Side-chain swaps in a minibinder against a chorismate--pyruvate lyase family protein

The target is a chorismate--pyruvate lyase family protein from Ideonella.

Target sequence: MRPVTGQALRWLRAEGSLTMHLRRARAPLTVQVLGQAREPARAEDARPLGLRPGTAVLGRTVLLVGDGRPMVLAHSVVRAAVARGPWRALGGLGSRPLAELLFTRADVDRSPLWQAWLPPAHPLARWVARAWQQATGQPFPGRGVWRRWSCFERQGQSLLVNEFFVPGEVAAWPVRARQRAGRYRRSE

Starting binder sequence: MYIQYIEITGKDKDGNDVNKKLIVKTDTEEKLDEVIQRVTELNPNYDVILSPYPPKGKAIIIEVND

Backbone model:
């Protein structure tokens, strides 16, 4: 089985609000909150945030469901010590899309997007598969996972957003139009 | 020109750390995507990181043009 296609990479590179792109592709889009808690930061989350692994963070996990179909598992992370500051609204977001905090405010900047293929044995891939099964009642349908992440900055404080895609399923999603400025094209 | 920076990390069969860095340059986005797909297929047990930033240190340059 192929882990990625060109169509899947276009989704992985899609700039702007993933929630809005998914809604356009498979309406209605709903947000299922799977959990929100203080937790020790994973190494994968700590590094983009400039924290040591194990630093206390507030983590929020949701499943994005389009037309009744689970599509993306998202995990957002902010350092717990500053969760009452510029990102305090994360704690009270409920089932509203995080995109409302991120893309409607002029004082929020976004880092470039990163993507990574994580093989099935990777601890984060295992965690995603378990969270998916707990949320949907069905086995995770992929072997391994694509992680997409970026940091959002507000008043000097970072919020990390992880988005996890099922490899075979993202390749079968509705075709996206090619973005003019998708990835950082390193123009000569 | 389209550019993707790739880092392949993990452990080999003997337990030794692997860290390979690639700079992929192509004249079409489709060729870039094909190279990325091939890299993930050839390295099924490794993390394949698609970085927006140039690598530090030595990297292998892969250039695919017509």
């Amino acid at each position: 089985m192929r882990p990625v296609t060109g169509q899947a990479l276009r989704w992985l590179r899609a700039e702007g609000s993933l929630t809005m792109h998914l809604r356009r592709a498979r309406a209605p889009l709903t947000v299922q909150v799977l959990g929100q808690a203080r937790e020790p930061a994973r190494a994968e989350d700590a590094r983009p945030l400039g924290l040591r692994p194990g630093t206390a963070v507030l983590g929020r996990t949701v499943l994005l469901v389009g037309d009744g179909r689970p599509m993306v598992l998202a995990h957002s992370v902010v350092r717990a010590a500053v969760a009452r500051g510029p990102w305090r609204a994360l704690g009270g977001l409920g089932s509203r899309p995080l995109a409302e905090l991120l893309f409607t405010r002029a004082d929020v900047d976004r880092s470039p997007l990163w993507q990574a293929w994580l093989p099935p044995a990777h601890p984060l891939a295992r965690w995603v598969a378990r969270a998916w099964q707990q949320a949907t009642g069905q086995p995770f349908p992929g072997r391994g996972v694509w992680r997409r992440w970026s940091c959002f900055e507000r008043q000097g404080q970072s919020l990390l957003v992880n988005e996890f895609f099922v490899p075979g399923e993202v390749a079968a999603w509705p075709v996206r139009a090619r973005q003019r400025a998708g990835r950082y094209r390193r123009s000569e | 020109m389209y550019i993707q920076y790739i880092e392949i990390t993990g452990k080999d069969k003997d337990g030794n750390d692997v860290n390979k860095k690639l700079i992929v340059k192509t004249d079409t986005e489709e060729k870039l995507d094909e190279v990325i797909q091939r890299v993930t297929e050839l390295n099924p047990n490794y993390d394949v990181i698609l970085s927006p930033y140039p690598p530090k240190g030595k990297a292998i340059i892969i250039e695919v043009n017509d």

Every structure and binding effect described here is predicted by computer, not measured.

Q: With the starting binder as the baseline, step 1 is I3D+E29Q. Binder Ile3, in strand 1, has no lasting target contact, while Glu29, in helix 1, forms salt bridges with target Arg13 and Arg178. What happens?

A: Predicted binding is reduced, and the baseline stays. Asp3 finds no steady partner, and Gln29 only grazes target Arg13. Losing a negative charge beside two arginines is the likely cost, though Asp3 may also unsettle its strand.

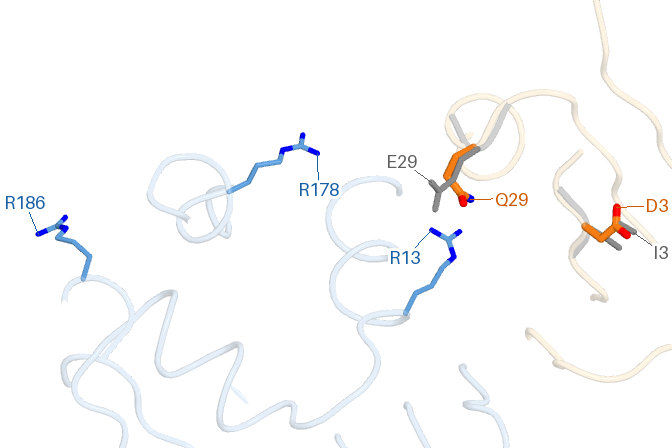
I3D+E29Q with target Arg13, Arg178 and Arg186, showing old side chains in gray, new ones in orange and target residues in blue. Only one of the repeated predictions is pictured each time, with dashes for its possible hydrogen bonds; the discussion ignores those that don't recur across predictions.

Q: Step 2 is I49V+S51F. Binder Ile49 and Ser51, both in strand 3, rest against target Trp114. How does shrinking one and enlarging the other work out?

A: The pair is predicted to be very damaging and is dropped. No reliable binding arrangement emerges, so the new contacts are unknown. Phenylalanine may crowd the tryptophan ring, or valine may cover too little of it.

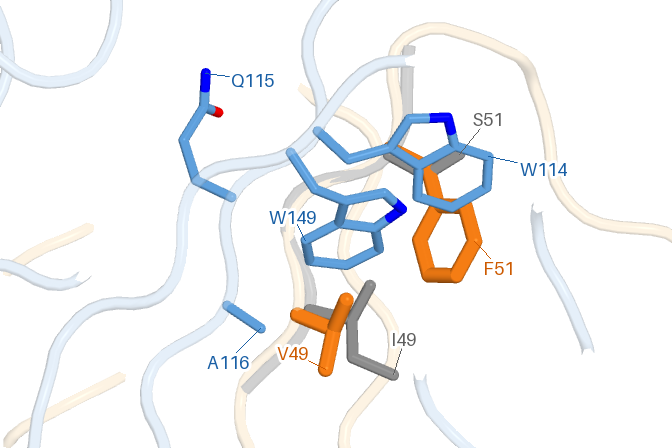
I49V+S51F laid onto the baseline pose, with target Trp114, Gln115, Ala116 and Trp149.

Q: Binder Gln4, in strand 1, lacks a steady target partner, while Pro52, in the loop after strand 3, lies against target Pro112 and Trp114. What does step 3, Q4D+P52W, do?

A: This variant is predicted to bind far worse, with no dependable placement on the target, and is set aside. Proline's compact, rigid ring probably fits the two target rings better than bulky tryptophan does, but Asp4 could contribute too.

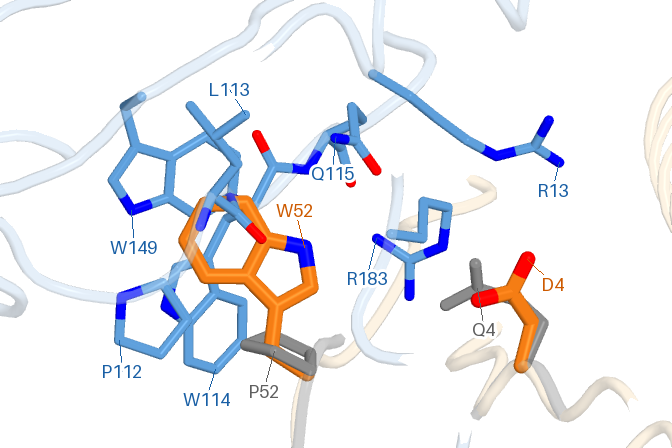
Q4D+P52W laid onto the baseline pose, with target residues including Arg13, Pro112, Trp114 and Gln115.

Q: Step 4, Q4K+I36L, puts a positive charge in place of binder Gln4 and reshapes Ile36, a helix residue touching target Leu9. What is the result?

A: Predicted binding is sharply reduced, and neither swap is kept. The modelled complex is too uncertain to interpret. Lysine might be repelled by nearby target arginines, or leucine's different branching might spoil the fit against target Leu9.

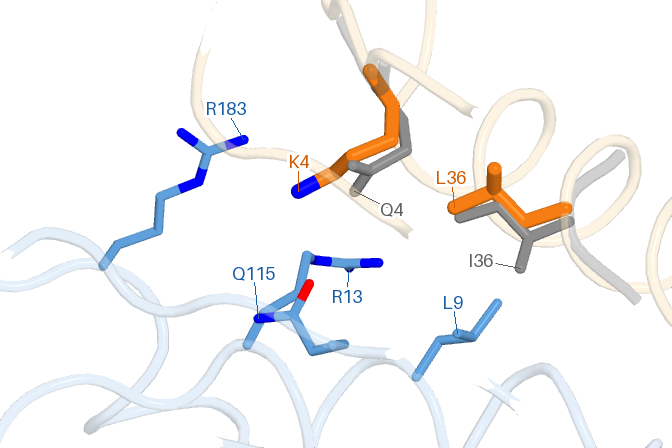
Q4K+I36L with target Leu9, Arg13, Gln115 and Arg183.

Q: Binder Tyr5, in strand 1, has no consistent target contact, whereas Gln37, in the helix, meets target Arg2, Val4 and Thr5. What follows when step 5, Y5V+Q37A, shortens both?

A: The swaps are predicted to be highly damaging, so the baseline holds. The binder's position becomes uncertain. Alanine is probably too short to cover the target's N-terminal segment, and removing the tyrosine could weaken the binder's own fold.

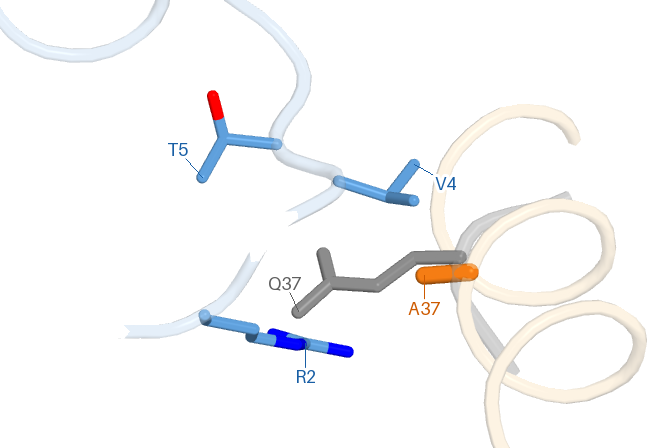
Q37A with target Arg2, Val4 and Thr5.

Q: Step 6 is V48I+L50I. In strand 3, binder Val48 and Leu50 form backbone-to-backbone hydrogen bonds with target Trp117 and Gln115, respectively, and pack against those residues. Leu50 also reaches target Trp146. Do these conservative swaps matter?

A: Yes, the variant is predicted to bind worse and is not retained. Both isoleucines keep the same partners, and binder Thr40 even gains target Pro3, so the contacts do not explain the decline.

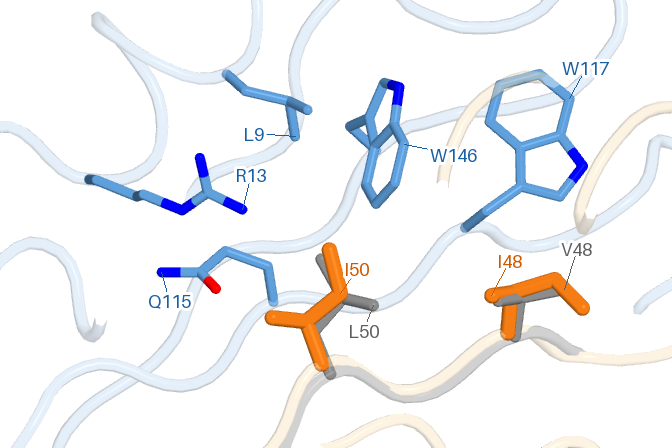
V48I+L50I with target Leu9, Arg13, Gln115, Trp117 and Trp146.

Q: Step 7, L32R+L50R, replaces two binder leucines with arginine. Leu32, in the helix, brushes target Arg13, and Leu50 sits against target Gln115 and Trp146. How does the design fare?

A: It is predicted to bind much worse and is discarded. No trustworthy complex is found. Added positive charge near target Arg13 is plausibly unfavorable, as is giving up hydrophobic packing at the paired strand.

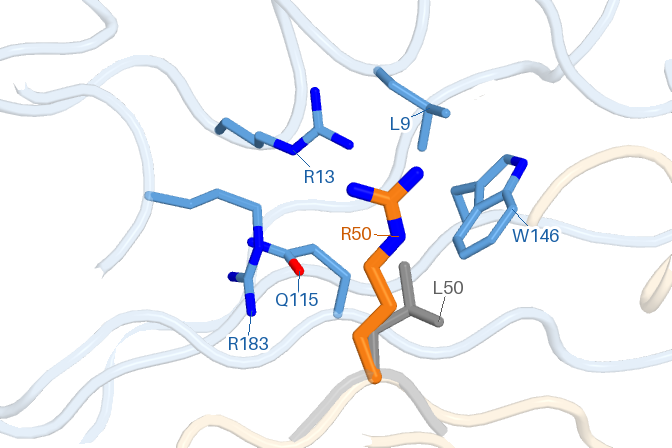
L50R laid onto the baseline pose, with target Leu9, Arg13, Gln115, Trp146 and Arg183.

Q: In step 8, I3W+P52L, binder Ile3, which has no regular target contact, becomes aromatic, and leucine replaces the proline beside target Pro112 and Trp114. What is the effect?

A: Predicted binding is greatly reduced, the docking is unresolved, and the baseline remains. Two different hydrophobic replacements now suggest that position 52 needs proline's shape or backbone restraint, although each comes with a second swap.

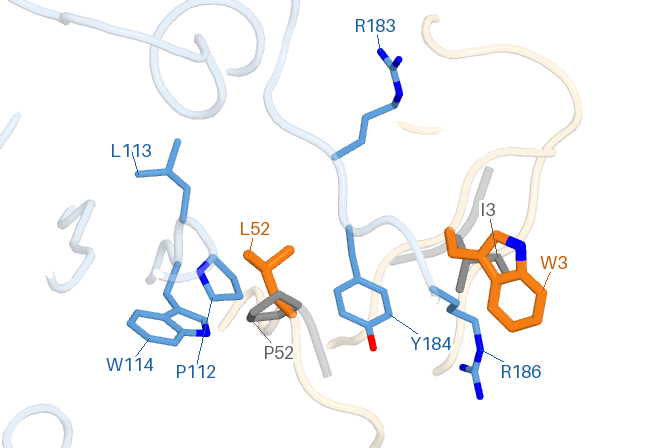
I3W+P52L with target residues including Pro112, Leu113, Trp114 and Tyr184.

Q: Step 9, D33S+Q37H, alters the binder helix. Asp33 lies against target Gly6 and Leu9 and forms a salt bridge with Arg13, while Gln37 touches target Arg2, Val4 and Thr5. What happens?

A: Predicted binding is greatly improved, and this becomes the baseline. The binder shifts: Ser33 gives up the salt bridge, touches target Thr5 and Leu9, and hydrogen-bonds to the backbone of Gly6. His37 rests on target Arg2 and Pro3. Binder Glu29 gains packing against target Arg10, and binder Ile36 against target Trp146. A small serine may let the helices nestle together while histidine offers a flat packing surface, but their contributions cannot be separated.

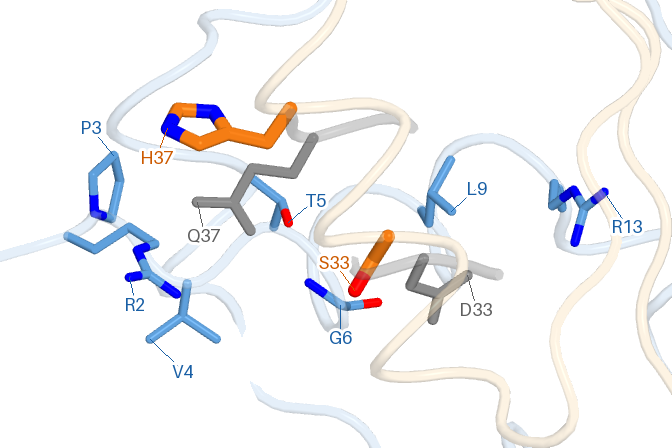
D33S+Q37H with target residues including Arg2, Pro3, Thr5, Gly6, Leu9 and Arg13.

Q: Binder Gln4 now skims target Arg13 and Gln115, and Thr40, in the binder helix, packs against target Trp117 and Trp146. What comes of making both hydrophobic in step 10, Q4I+T40L?

A: The change is predicted to be damaging and is not carried forward. Leu40 keeps both tryptophans and adds target Pro3, Ile4 grazes only target Arg13, and binder Ile36 loses target Trp146. Leucine's shape or the loss of polar Gln4 could be responsible; the contacts do not settle it.

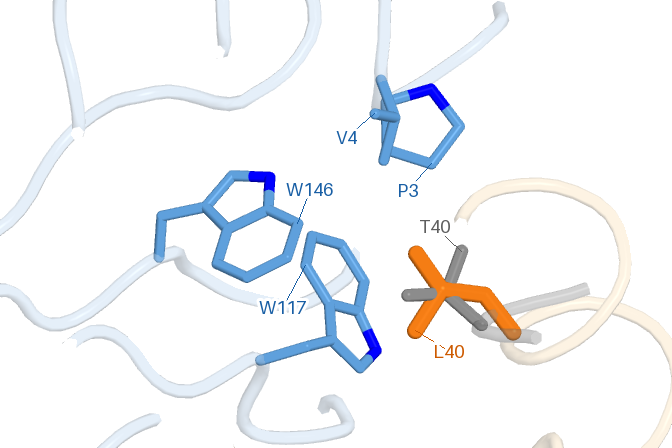
T40L with target Pro3, Val4, Trp117 and Trp146.

Q: Step 11 is S33D+H37A. Binder Ser33 touches target Thr5 and Leu9 and bonds to the Gly6 backbone, while binder His37 covers target Arg2 and Pro3. How do aspartate and alanine compare?

A: The variant is predicted to bind far worse, so Ser33 and His37 stay. Asp33 regains its salt bridge with target Arg13 but lacks the backbone bond, and Ala37 scarcely reaches target Val4. Binder Glu29 switches from target Arg10 to Arg13. Salt bridges to Arg13 apparently cannot replace a close fit along the target's N-terminal segment.

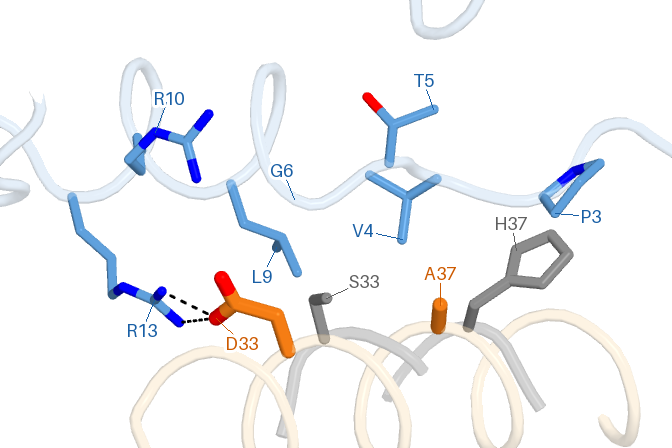
S33D+H37A with target residues including Val4, Gly6, Leu9, Arg10 and Arg13.

Q: Step 12 is T40I+D47T. Binder Thr40 contacts target Trp117 and Trp146, and Asp47, in strand 3, touches target Leu118 and hydrogen-bonds to His122. What is the outcome?

A: The pair is predicted to be advantageous and joins the baseline. Ile40 contacts target Pro3 and both tryptophans, while Thr47 makes only glancing contacts and binder Ile36 loses target Trp146. Isoleucine keeps threonine's branching but replaces its hydroxyl with hydrocarbon, which may suit this aromatic patch. Leu40 reaches the same partners in step 10, so shape or the accompanying swaps presumably make the difference.

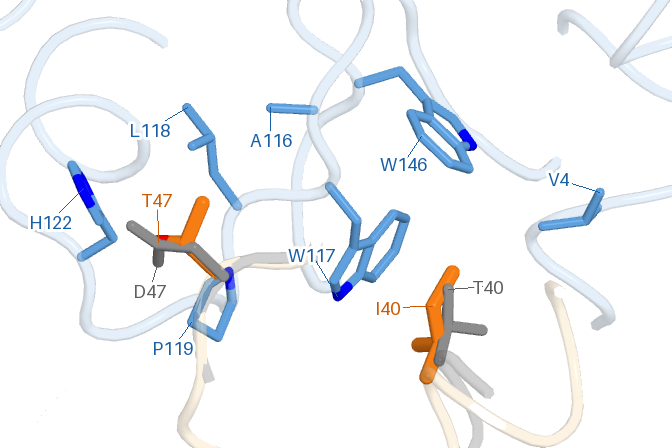
T40I+D47T with target residues including Trp117, Leu118, His122 and Trp146.

Q: Binder Tyr46, in a loop, lightly touches target Trp117 and Pro119, and binder Val48 pairs its backbone with that of Trp117. What does step 13, Y46R+V48A, do?

A: Predicted binding is essentially unchanged, and the baseline is kept. Arg46 is just as peripheral, and Ala48 preserves the backbone bond, which probably depends little on the side chain. Binder Gln4 gains a hydrogen bond to target Arg13, while Ile40 loses target Pro3.

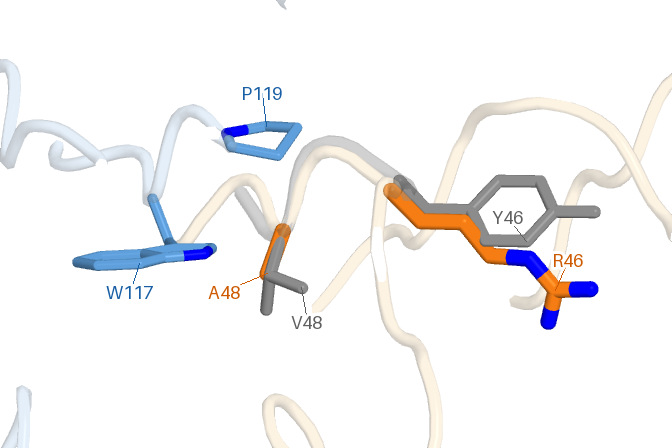
Y46R+V48A with target Trp117 and Pro119.

Q: Step 14 is L50S+P52W. Binder Leu50 pairs with target Gln115 and packs against it and Trp146, while Pro52 meets target Pro112 and Trp114. How does this variant do?

A: It is predicted to bind much worse and is dropped, with no credible bound arrangement to inspect. Serine removes hydrophobic bulk, and tryptophan removes the loop's proline constraint. Either could be costly, in line with earlier steps at both positions.

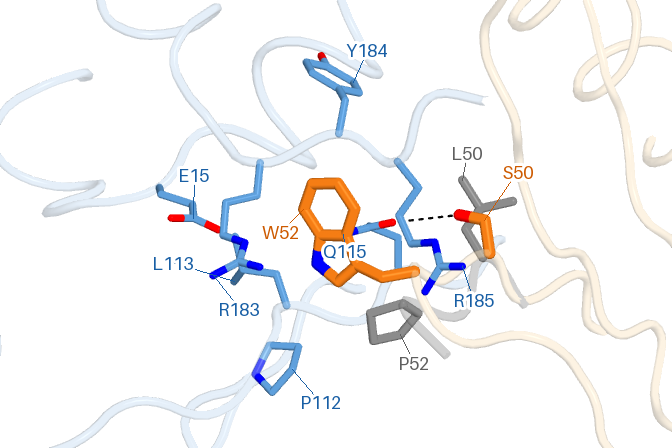
L50S+P52W laid onto the baseline pose, with target residues including Pro112, Leu113 and Gln115.

Q: Step 15, H37F+V48Y, changes binder His37, which lies on target Arg2 and Pro3, and Val48, the backbone partner of target Trp117. What do the larger side chains bring?

A: They are predicted to be tolerated, with no clear gain, so the baseline stands. Phe37 instead contacts target Thr5, Ala8 and Trp146, and Tyr48 keeps the backbone bond while leaning on Trp117. Binder Ile36 loses target Val4 and Leu9, so gains and losses in packing may cancel.

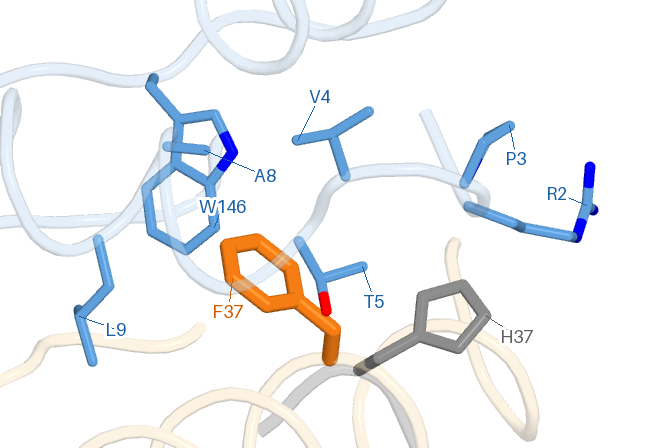
H37F with target residues including Arg2, Pro3, Thr5, Ala8 and Trp146.

Q: In step 16, E30D+Y53F, binder Glu30, a helix residue that just brushes target Gly6, is shortened. Binder Tyr53, in the loop against target Pro112 and Trp114, loses its hydroxyl. What results?

A: Predicted binding is about the same, and the swaps are not adopted. Asp30 and Phe53 keep their predecessors' contacts, suggesting that the ring at position 53 matters more than its hydroxyl.

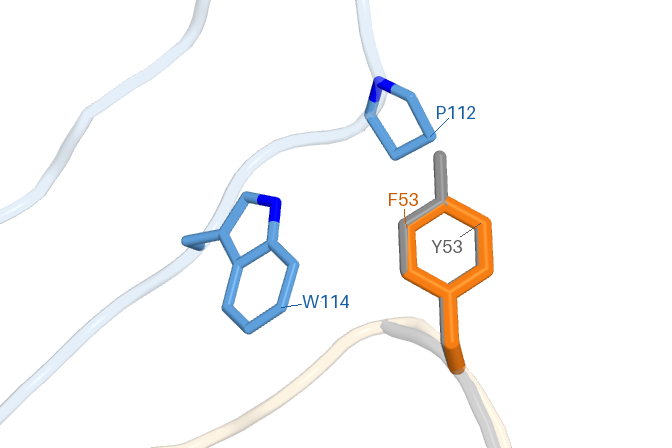
Y53F with target Pro112 and Trp114.

The best design overall comes from step 12. It carries D33S+Q37H+T40I+D47T and is predicted to bind far better than the start, with a confidently modelled interface.

Final binder sequence: MYIQYIEITGKDKDGNDVNKKLIVKTDTEEKLSEVIHRVIELNPNYTVILSPYPPKGKAIIIEVND

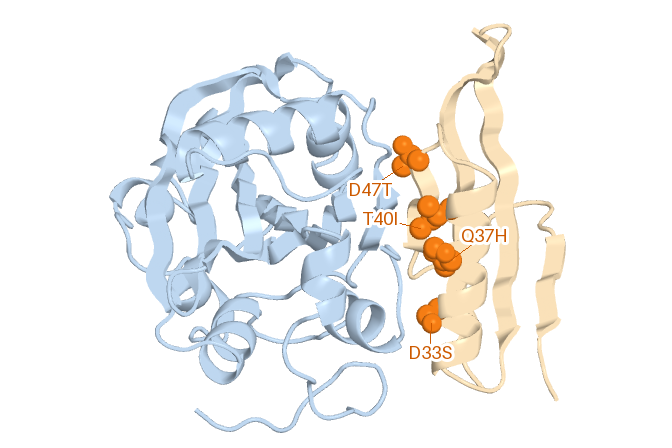
The whole final complex, with the target pale blue, the binder pale orange and the side chains of D33S+Q37H+T40I+D47T as orange spheres.

The predictions favor a binder helix fitted closely to the target's N-terminal region. That means small, polar Ser33 at the backbone of target Gly6, a ring such as histidine or phenylalanine at binder position 37, Ile36 against target Val4 and Leu9, and Ile40 against target Pro3, Trp117 and Trp146. Binder Leu32 adds hydrophobic packing on target Leu9, and acidic Glu29 pairs with target Arg10.

They also favor a binder strand whose positions 48 and 50 bond to the backbone of target Trp117 and Gln115, with leucine at 50. Binder Ile49, small Ser51, Pro52 and an aromatic ring at 53 cover target Trp114. Binder positions 30, 46 and 48 appear more permissive.

Because the swaps come in pairs, individual preferences remain inferences. The predictions argue against neutralizing binder Glu29, putting arginine at 32, trimming 37 to alanine, adding bulk at 51, or replacing Leu50 or Pro52. Every variant that changes binder Gln4 is also predicted to bind worse, so it is safest left alone.